# Fitting a helical minibinder to a HEPN domain-containing protein

How does a small protein cover a patch of oily side chains when charged and polar groups lie close beside it? Burying nonpolar surface is generally favorable, but a polar group that loses its surrounding water needs a new partner. This site on the target, a HEPN domain-containing protein, poses that problem on a mostly helical surface.

The target sequence, possibly one domain of the protein, is: MRVEAERLLLQAQEDLASARVLFQGARFYAAAFFGQQTAEKALKALYIERFLKLPRTHDLIELAEALGAETGLLEQARLLTPDYLLTRYPDAAGTVPARLYRQDEARDRLEAAKEILQWVESQLQRD

The starting minibinder has 65 residues: SREFKKQELKAERIFYANLLEEYNALGARIEAGEATEEEEAHYEITGEALEELAGVIAQLERELS

Computed backbone of the complex, before any changes:
């Protein structure tokens, strides 16, 4: 595996570990943030390994489509994409975003991130 | 537990660093006159999130000291 791809994959695994710790601490918005980071880094790692170049996008759906992901995985990527905490509530002046996420929403996003990471790991083993 | 709090503190510090990077990038765009209204709103929200996170981190540090 290329050094850059291996580094991103390791960072994705660390981000998922951070997401789980934050979820256990009821820091649901922070957990969801690391869920998105997990998926982005994992997909970028696979992209670099397959295409031998850096992706020019951070869009999870674009990355997953380029990698041939099935519909089920694309739905997981979609679930993570619009949950970027700070873009969800741009007109909520003075509102702290941390109170806007529910436990079930964060759980679903952590599961999506886990499934994307597992899919990437399985794809890397087919080489 | 003390071990759980150490793990949480590590994760909160990483989260803080990521938000601070975004905050500084938005600030640079605002200073350059290149920011949209949405980016200006994100800057304010990110700044408030950083203030809250600083308090969370300080509390964890006190509990672990």
């Amino acid at each position: 595996m290329r050094v850059e791809a291996e580094r991103l994959l390791l960072q994705a695994q660390e981000d998922l570990a951070s997401a789980r710790v934050l979820f256990q601490g009821a820091r649901f918005y922070a957990a969801a943030f690391f869920g998105q980071q997990t998926a982005e880094k994992a997909l970028k790692a696979l992209y670099i390994e397959r295409f031998l170049k850096l992706p020019r996008t951070h869009d999870l759906i674009e990355l997953a489509e380029a990698l041939g992901a099935e519909t089920g995985l694309l739905e997981q990527a979609r679930l993570l994409t619009p949950d970027y905490l700070l873009t969800r509530y741009p007109d909520a002046a003075g509102t702290v975003p941390a109170r806007l996420y529910r436990q079930d929403e964060a759980r679903d996003r952590l599961e999506a991130a886990k499934e994307i990471l597992q899919w990437v790991e399985s794809q890397l083993q087919r080489d | 537990s003390r071990e759980f709090k150490k793990q949480e503190l590590k994760a909160e510090r990483i989260f803080y660093a990521n938000l601070l990077e975004e905050y500084n990038a938005l600030g640079a765009r605002i200073e350059a006159g290149e920011a949209t209204e949405e980016e200006e709103a994100h800057y304010e929200i990110t700044g408030e999130a950083l203030e809250e996170l600083a308090g969370v981190i300080a509390q964890l540090e006190r509990e672990l000291s």

Every structure and outcome here is computed, and none rests on a binding measurement. Each candidate is made from the best design so far, called the baseline, and compared with it.

## 1. Isoleucine 14 to arginine

Ile14, on the binder's first helix, rests against target Phe34. What happens when it becomes a long, positively charged arginine?

The mutation is predicted to improve binding and enters the baseline. Arg14 keeps the Phe34 contact, lies against target Glu14, forms a salt bridge with target Asp15 and hydrogen-bonds to target Ser18. Its hydrocarbon stem probably does isoleucine's job while its tip reaches polar partners.

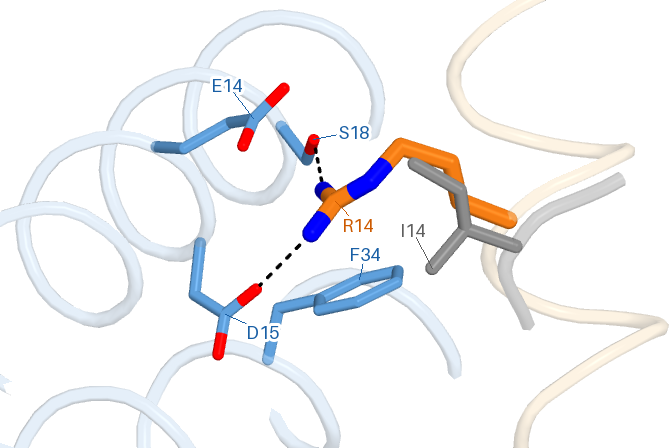
Isoleucine 14 to arginine, with the old side chain gray, the new one orange, and target Glu14, Asp15, Ser18 and Phe34 blue. Only one of the repeated predictions is pictured each time, with dashes for its possible hydrogen bonds; some don't hold up in repeat predictions, and the text doesn't count them.

## 2. Alanine 11 to methionine

Binder Ala11 sits against target Ser18 and Leu22. How does a longer nonpolar side chain, methionine, fare here?

Predicted binding is greatly reduced, so alanine stays. The candidate cannot be placed reliably on the target. A likely reason is that the helices approach too closely here to admit methionine.

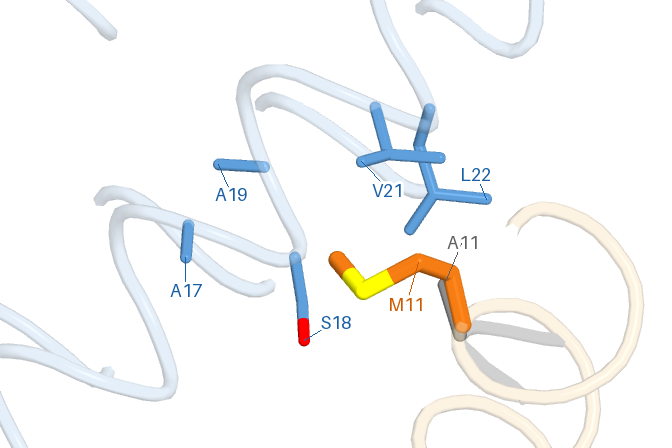
Alanine 11 to methionine, overlaid on the baseline pose, with target Ala17, Ser18, Ala19, Val21 and Leu22.

## 3. Isoleucine 45 to glutamine

On the binder's second helix, Ile45 contacts target Pro97. What does a polar glutamine do in its place?

It is predicted to be advantageous and is carried forward. Yet Gln45 has no consistent target partner, the binder shifts, and binder Glu12 stops packing against target Arg27, though their salt bridge survives. These contacts do not explain the gain.

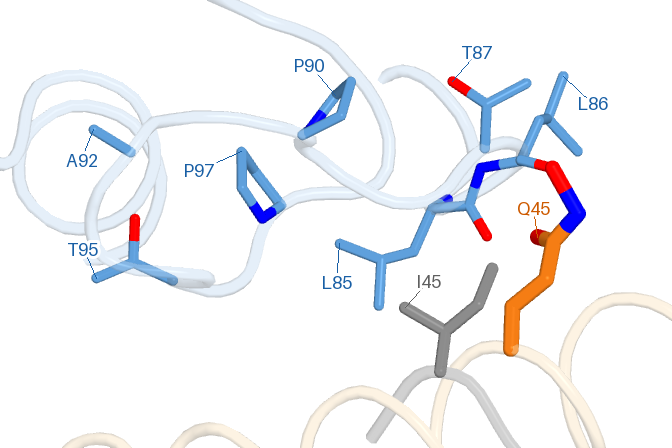
Isoleucine 45 to glutamine, with target residues including Leu86, Pro90 and Pro97.

## 4. Phenylalanine 4 to serine and glutamate 52 to asparagine

Binder Phe4 lies over target Gln24 and Gly25, while binder Glu52 has no regular contact. What if they become serine and asparagine, respectively?

The pair is predicted to be severely damaging and is dropped. No dependable arrangement of the complex emerges. Losing the aromatic ring is a plausible cause, but neither mutation is tested alone.

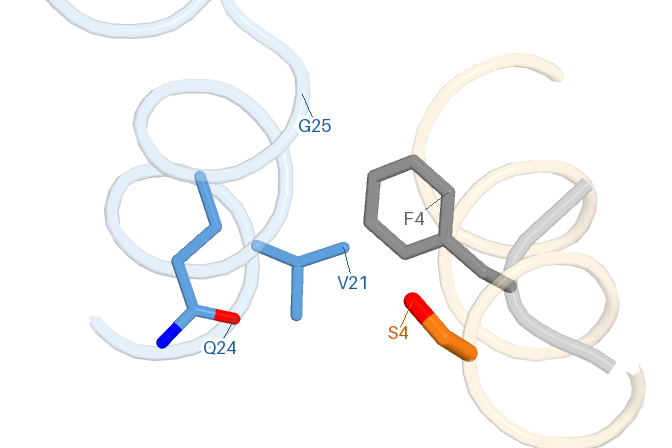
Phenylalanine 4 to serine, with target Val21, Gln24 and Gly25.

## 5. Glutamate 12 to tyrosine

Binder Glu12 touches target Leu22 and forms a salt bridge with target Arg27. What comes of trading its charge for tyrosine's ring?

The trade is predicted to impair binding sharply, and Glu12 remains. The binder's placement becomes uncertain, which suggests that extra aromatic surface cannot replace the charge pair.

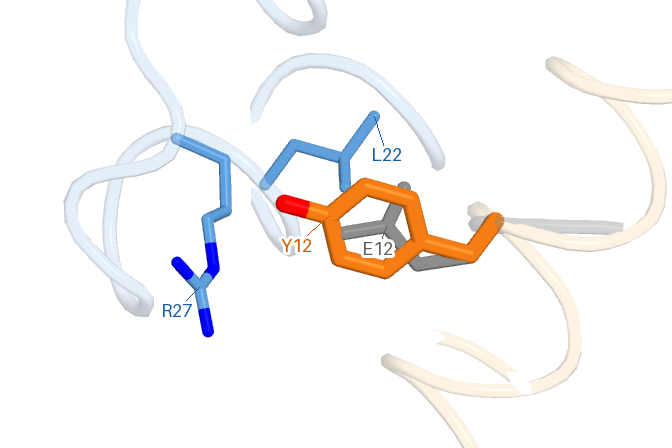
Glutamate 12 to tyrosine, with target Leu22 and Arg27.

## 6. Histidine 42 to arginine

His42, on the binder's second helix, only grazes target Tyr84. Does changing it to arginine matter?

Predicted binding is reduced, and the baseline stands. The binder adopts a different pose in which Arg42 finds no lasting partner. The repositioning may contribute, but no particular contact accounts for the loss.

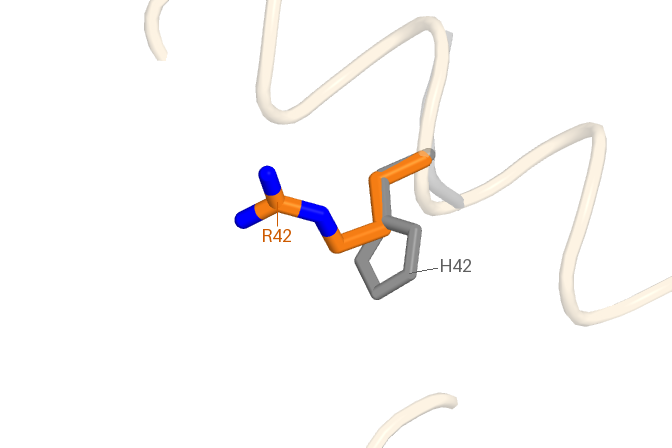
Histidine 42 to arginine, with the baseline binder overlaid on the new pose and no target residue near enough to draw.

## 7. Histidine 42 to leucine

What if the same binder histidine, with its light touch on target Tyr84, becomes a nonpolar leucine?

This mutation is predicted to be very damaging and is set aside. Leu42 makes no stable contact, while binder Arg14 now lies near target Lys41. Repulsion between those positive charges could be part of the cost.

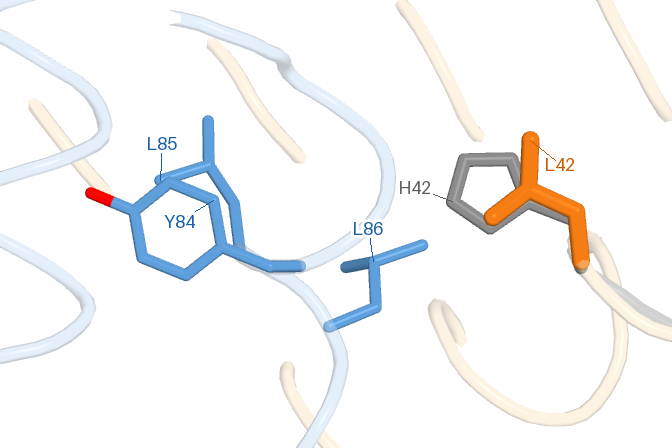
Histidine 42 to leucine, with target Tyr84, Leu85 and Leu86.

## 8. Threonine 46 to leucine

Binder Thr46, also on the second helix, has no persistent contact with the target. What difference does leucine make?

Predicted binding is essentially unchanged, and the baseline keeps threonine. Leu46 does not engage the target either, which probably explains the indifference.

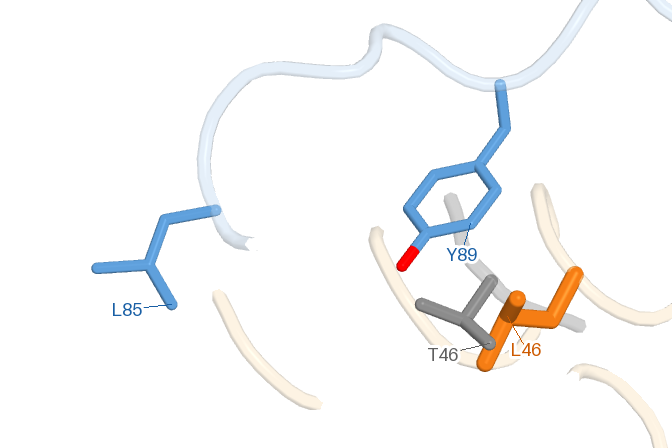
Threonine 46 to leucine, with target Leu85 and Tyr89.

## 9. Glutamine 45 to asparagine

Binder Gln45 lacks a regular target partner. What follows when asparagine presents the same amide on a chain one carbon shorter?

The mutation is predicted to impair binding greatly, so glutamine stays. The pose shifts, and Asn45 brushes target Thr87 and Ala98. Such faint contacts explain little, though asparagine's weaker preference for helices may play a part.

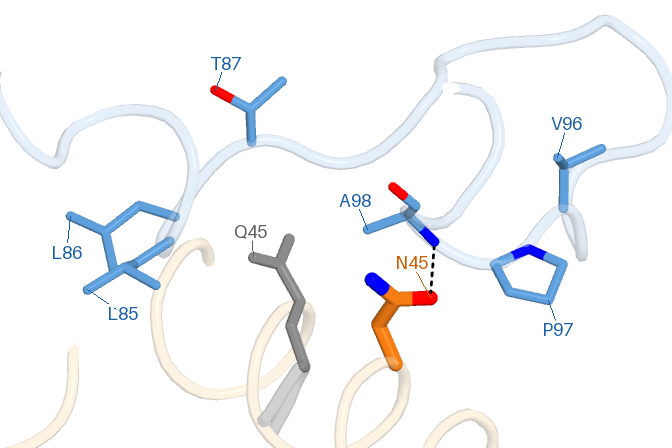
Glutamine 45 to asparagine, with target residues including Thr87, Pro97 and Ala98.

## 10. Glutamate 8 to leucine

Back on the first helix, binder Glu8 skims target Val21 and Gly25. How does leucine compare?

Predicted binding is improved, and Leu8 joins the baseline. It nestles against target Val21 and Leu22, and binder Glu12 regains its packing against target Arg27. This nonpolar patch probably suits a hydrocarbon better than a carboxylate, which prefers to stay in water.

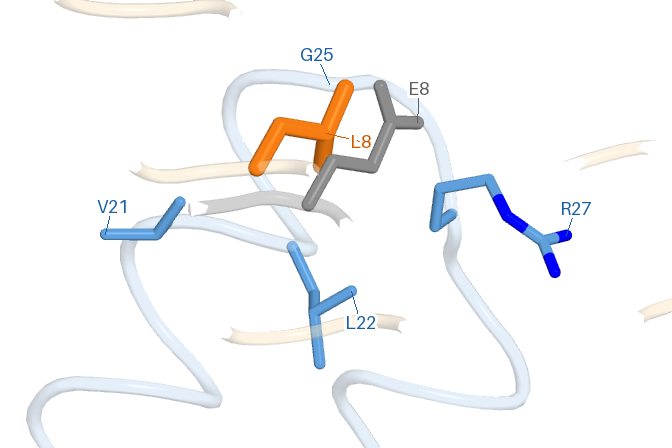
Glutamate 8 to leucine, with target Val21, Leu22, Gly25 and Arg27.

## 11. Glutamate 12 to serine

Binder Glu12 now lies along target Leu22 and Arg27, pairing with the arginine's charge. What does a small, polar serine do there?

Serine is predicted to be highly damaging and is not kept. The binder shifts, leaving Ser12 in only marginal contact with Leu22. It apparently lacks both the reach and the charge to hold Arg27.

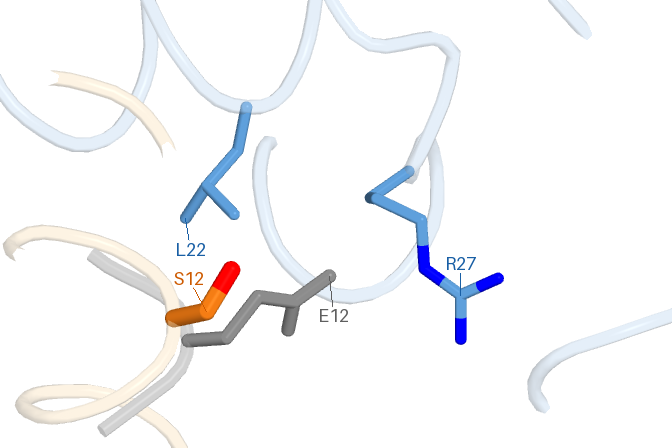
Glutamate 12 to serine, with target Leu22 and Arg27.

## 12. Alanine 11 to proline

Binder Ala11 still meets target Ser18 and Leu22. What is the effect of proline's compact ring?

Proline is predicted to impair binding, and alanine is retained. Pro11 keeps those contacts and adds target Val21, while binder Lys10 gains a salt bridge with target Glu14. However, binder Arg14 approaches the like charge of target Lys41, and proline lacks the backbone hydrogen a helix uses for bonding. These costs may outweigh the added contacts.

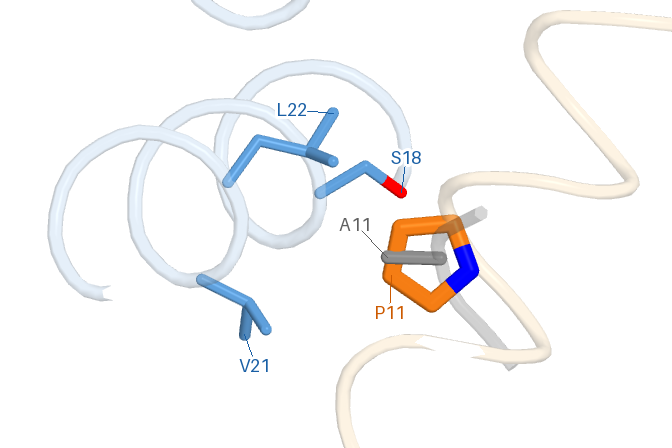
Alanine 11 to proline, with target Ser18, Val21 and Leu22.

## 13. Alanine 49 to threonine and leucine 53 to serine

On the binder's second helix, Ala49 has no consistent contact and Leu53 just reaches target Arg27. What happens when they become threonine and serine, respectively?

Together they are predicted to improve binding greatly, and both enter the baseline. Thr49 settles against target Tyr29 and Ala98, Ser53 still only grazes Arg27, and binder Glu52 gains a salt bridge with that arginine. The new packing and charge pair probably anchor the second helix, but the credit cannot be divided between the mutations.

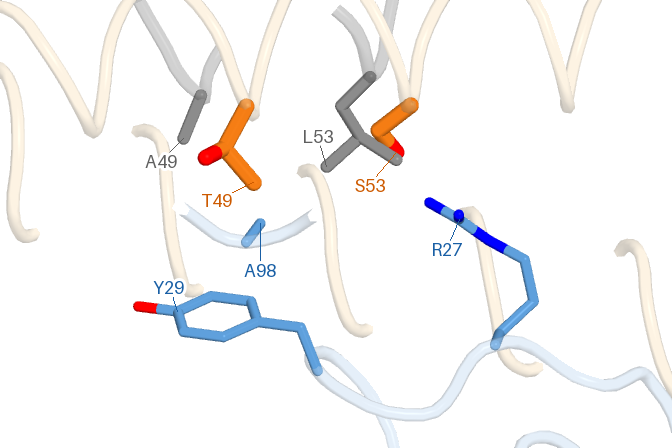
Alanine 49 to threonine and leucine 53 to serine, with target Arg27, Tyr29 and Ala98.

## 14. Glutamate 12 to lysine

In this baseline, binder Glu12 contacts target Leu22 and shares target Arg27 with binder Glu52. How does lysine fare at position 12?

Predicted binding is drastically reduced, and glutamate stays. No trustworthy pose is found. Reversing the charge presumably turns attraction to Arg27 into repulsion.

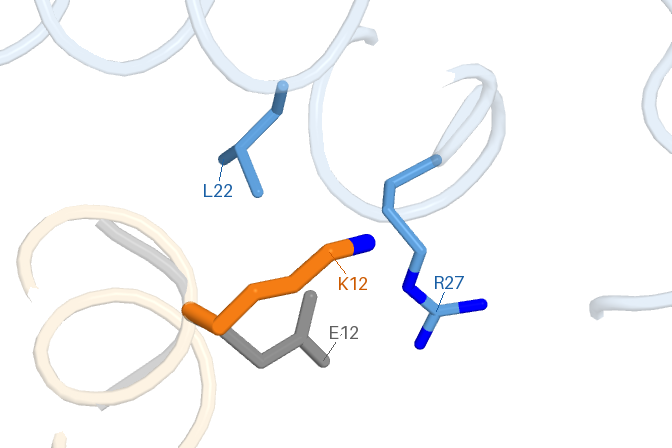
Glutamate 12 to lysine, overlaid on the baseline pose, with target Leu22 and Arg27.

## 15. Glutamine 45 to histidine

Binder Gln45 now lightly touches target Pro97 and Ala98. What does a histidine ring change?

It is predicted to be tolerated, with no clear gain, so the baseline keeps glutamine. His45 rests against target Thr95 and Pro97, but closer packing here seems to bring little net benefit.

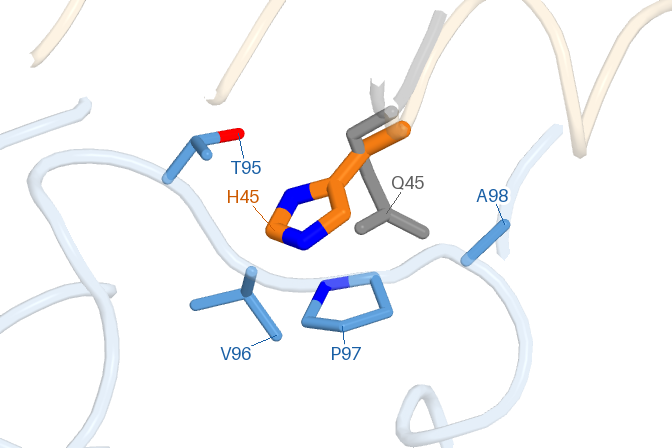
Glutamine 45 to histidine, with target Thr95, Val96, Pro97 and Ala98.

## 16. Glutamate 12 to glutamine and histidine 42 to threonine

Binder Glu12 meets target Leu22 and bridges to target Arg27, while binder His42 now brushes target Tyr29. What if they become glutamine and threonine, respectively?

The combination is predicted to impair binding severely and is discarded. The complex has no reliable geometry. Glutamine keeps glutamate's shape without its charge, making the lost salt bridge a natural suspect, although the mutation at position 42 may contribute.

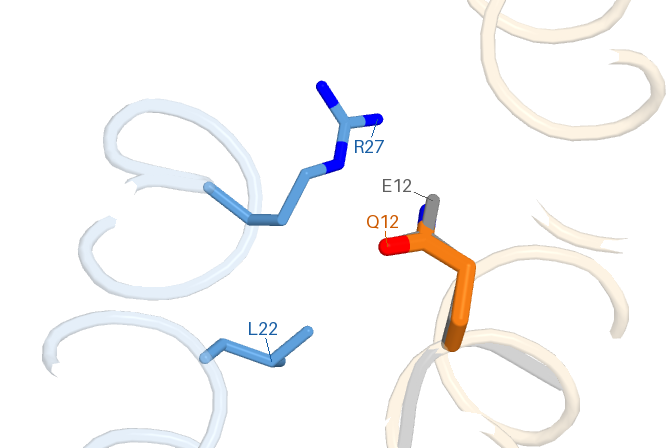
Glutamate 12 to glutamine, overlaid on the baseline pose, with target Leu22 and Arg27.

## 17. Alanine 11 to leucine and glutamate 12 to leucine

Binder Ala11 sits among target Ser18, Val21 and Leu22, and its neighbor Glu12 engages target Leu22 and Arg27. How does leucine at both positions perform?

Predicted binding is much reduced, leaving the baseline as it is. The candidate has no well-defined place on the target. Crowding at position 11 and lost charge at position 12 both fit earlier results, but cannot be separated here.

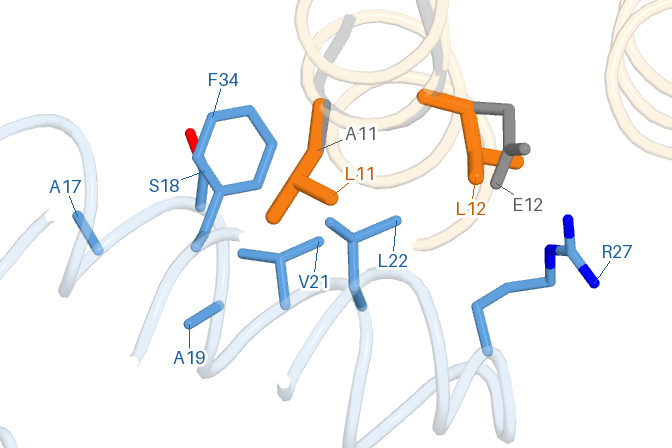
Alanine 11 to leucine and glutamate 12 to leucine, overlaid on the baseline pose, with target residues including Ser18, Val21, Leu22 and Arg27.

## 18. Histidine 42 to isoleucine

Binder His42 makes only glancing contact with target Tyr29. What does branched, nonpolar isoleucine do here?

Predicted binding is about unchanged, and histidine stays. Ile42 leans on target Leu86 without evident benefit. The contrast with leucine at this position could reflect either side-chain shape or the different baseline.

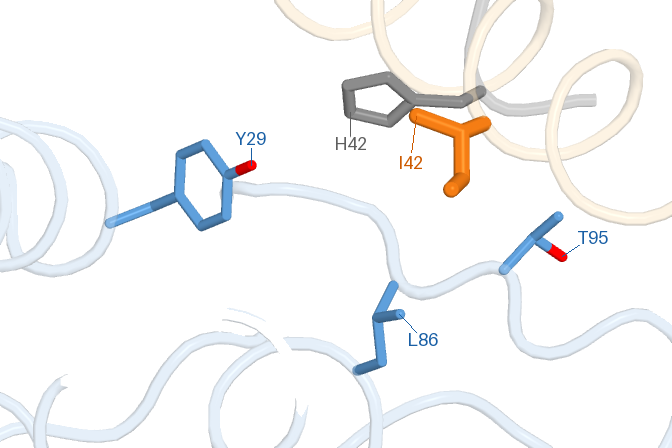
Histidine 42 to isoleucine, with target Tyr29, Leu86 and Thr95.

## What this target asks of a binder

The best design is candidate 13, whose predicted binding is greatly improved over the start and whose interface is modelled with confidence. It carries glutamate 8 to leucine, isoleucine 14 to arginine, isoleucine 45 to glutamine, alanine 49 to threonine and leucine 53 to serine.

Its sequence is: SREFKKQLLKAERRFYANLLEEYNALGARIEAGEATEEEEAHYEQTGETLEESAGVIAQLERELS

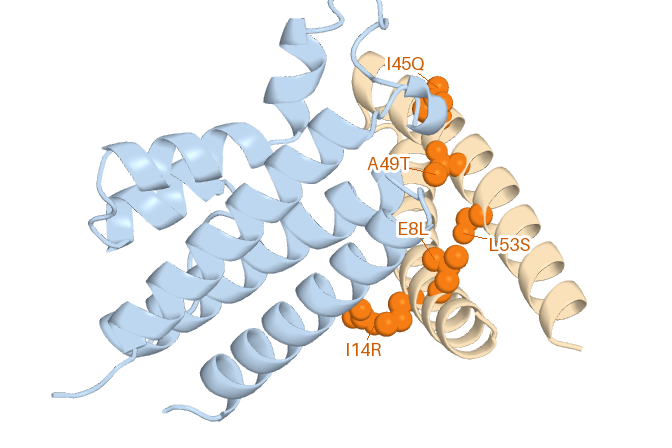
The final complex, with the target pale blue, the binder pale orange and side chains that differ from the start as orange spheres.

The predictions favor a first helix that carries most of the interface. Nonpolar Leu8 and small Ala11 cover target Val21 and Leu22, with binder Phe4 over target Gln24 and Gly25. Binder Phe15 meets target Tyr29, Ala30, Phe33 and Phe34, and binder Asn18 and Glu22 also touch Phe33, though these last three binder positions are untested.

Around that packing, the predictions favor complementary charges: arginine at binder position 14 for target Glu14 and Asp15, and glutamate at position 12 for target Arg27. On the second helix they favor Thr49 and Ser53 together, with the threonine against target Tyr29 and Ala98, and binder Glu52 and Val56 engaging Arg27. Glutamine or histidine suits position 45.

The predictions argue against bulk or proline at binder position 11, giving up the negative charge at 12, asparagine at 45, and replacing Phe4 and Glu52 together. Position 42 calls for caution, since arginine and leucine are predicted to be damaging on an earlier baseline and isoleucine is merely tolerated on the last. Even a residue that hardly meets the target can matter to predicted binding.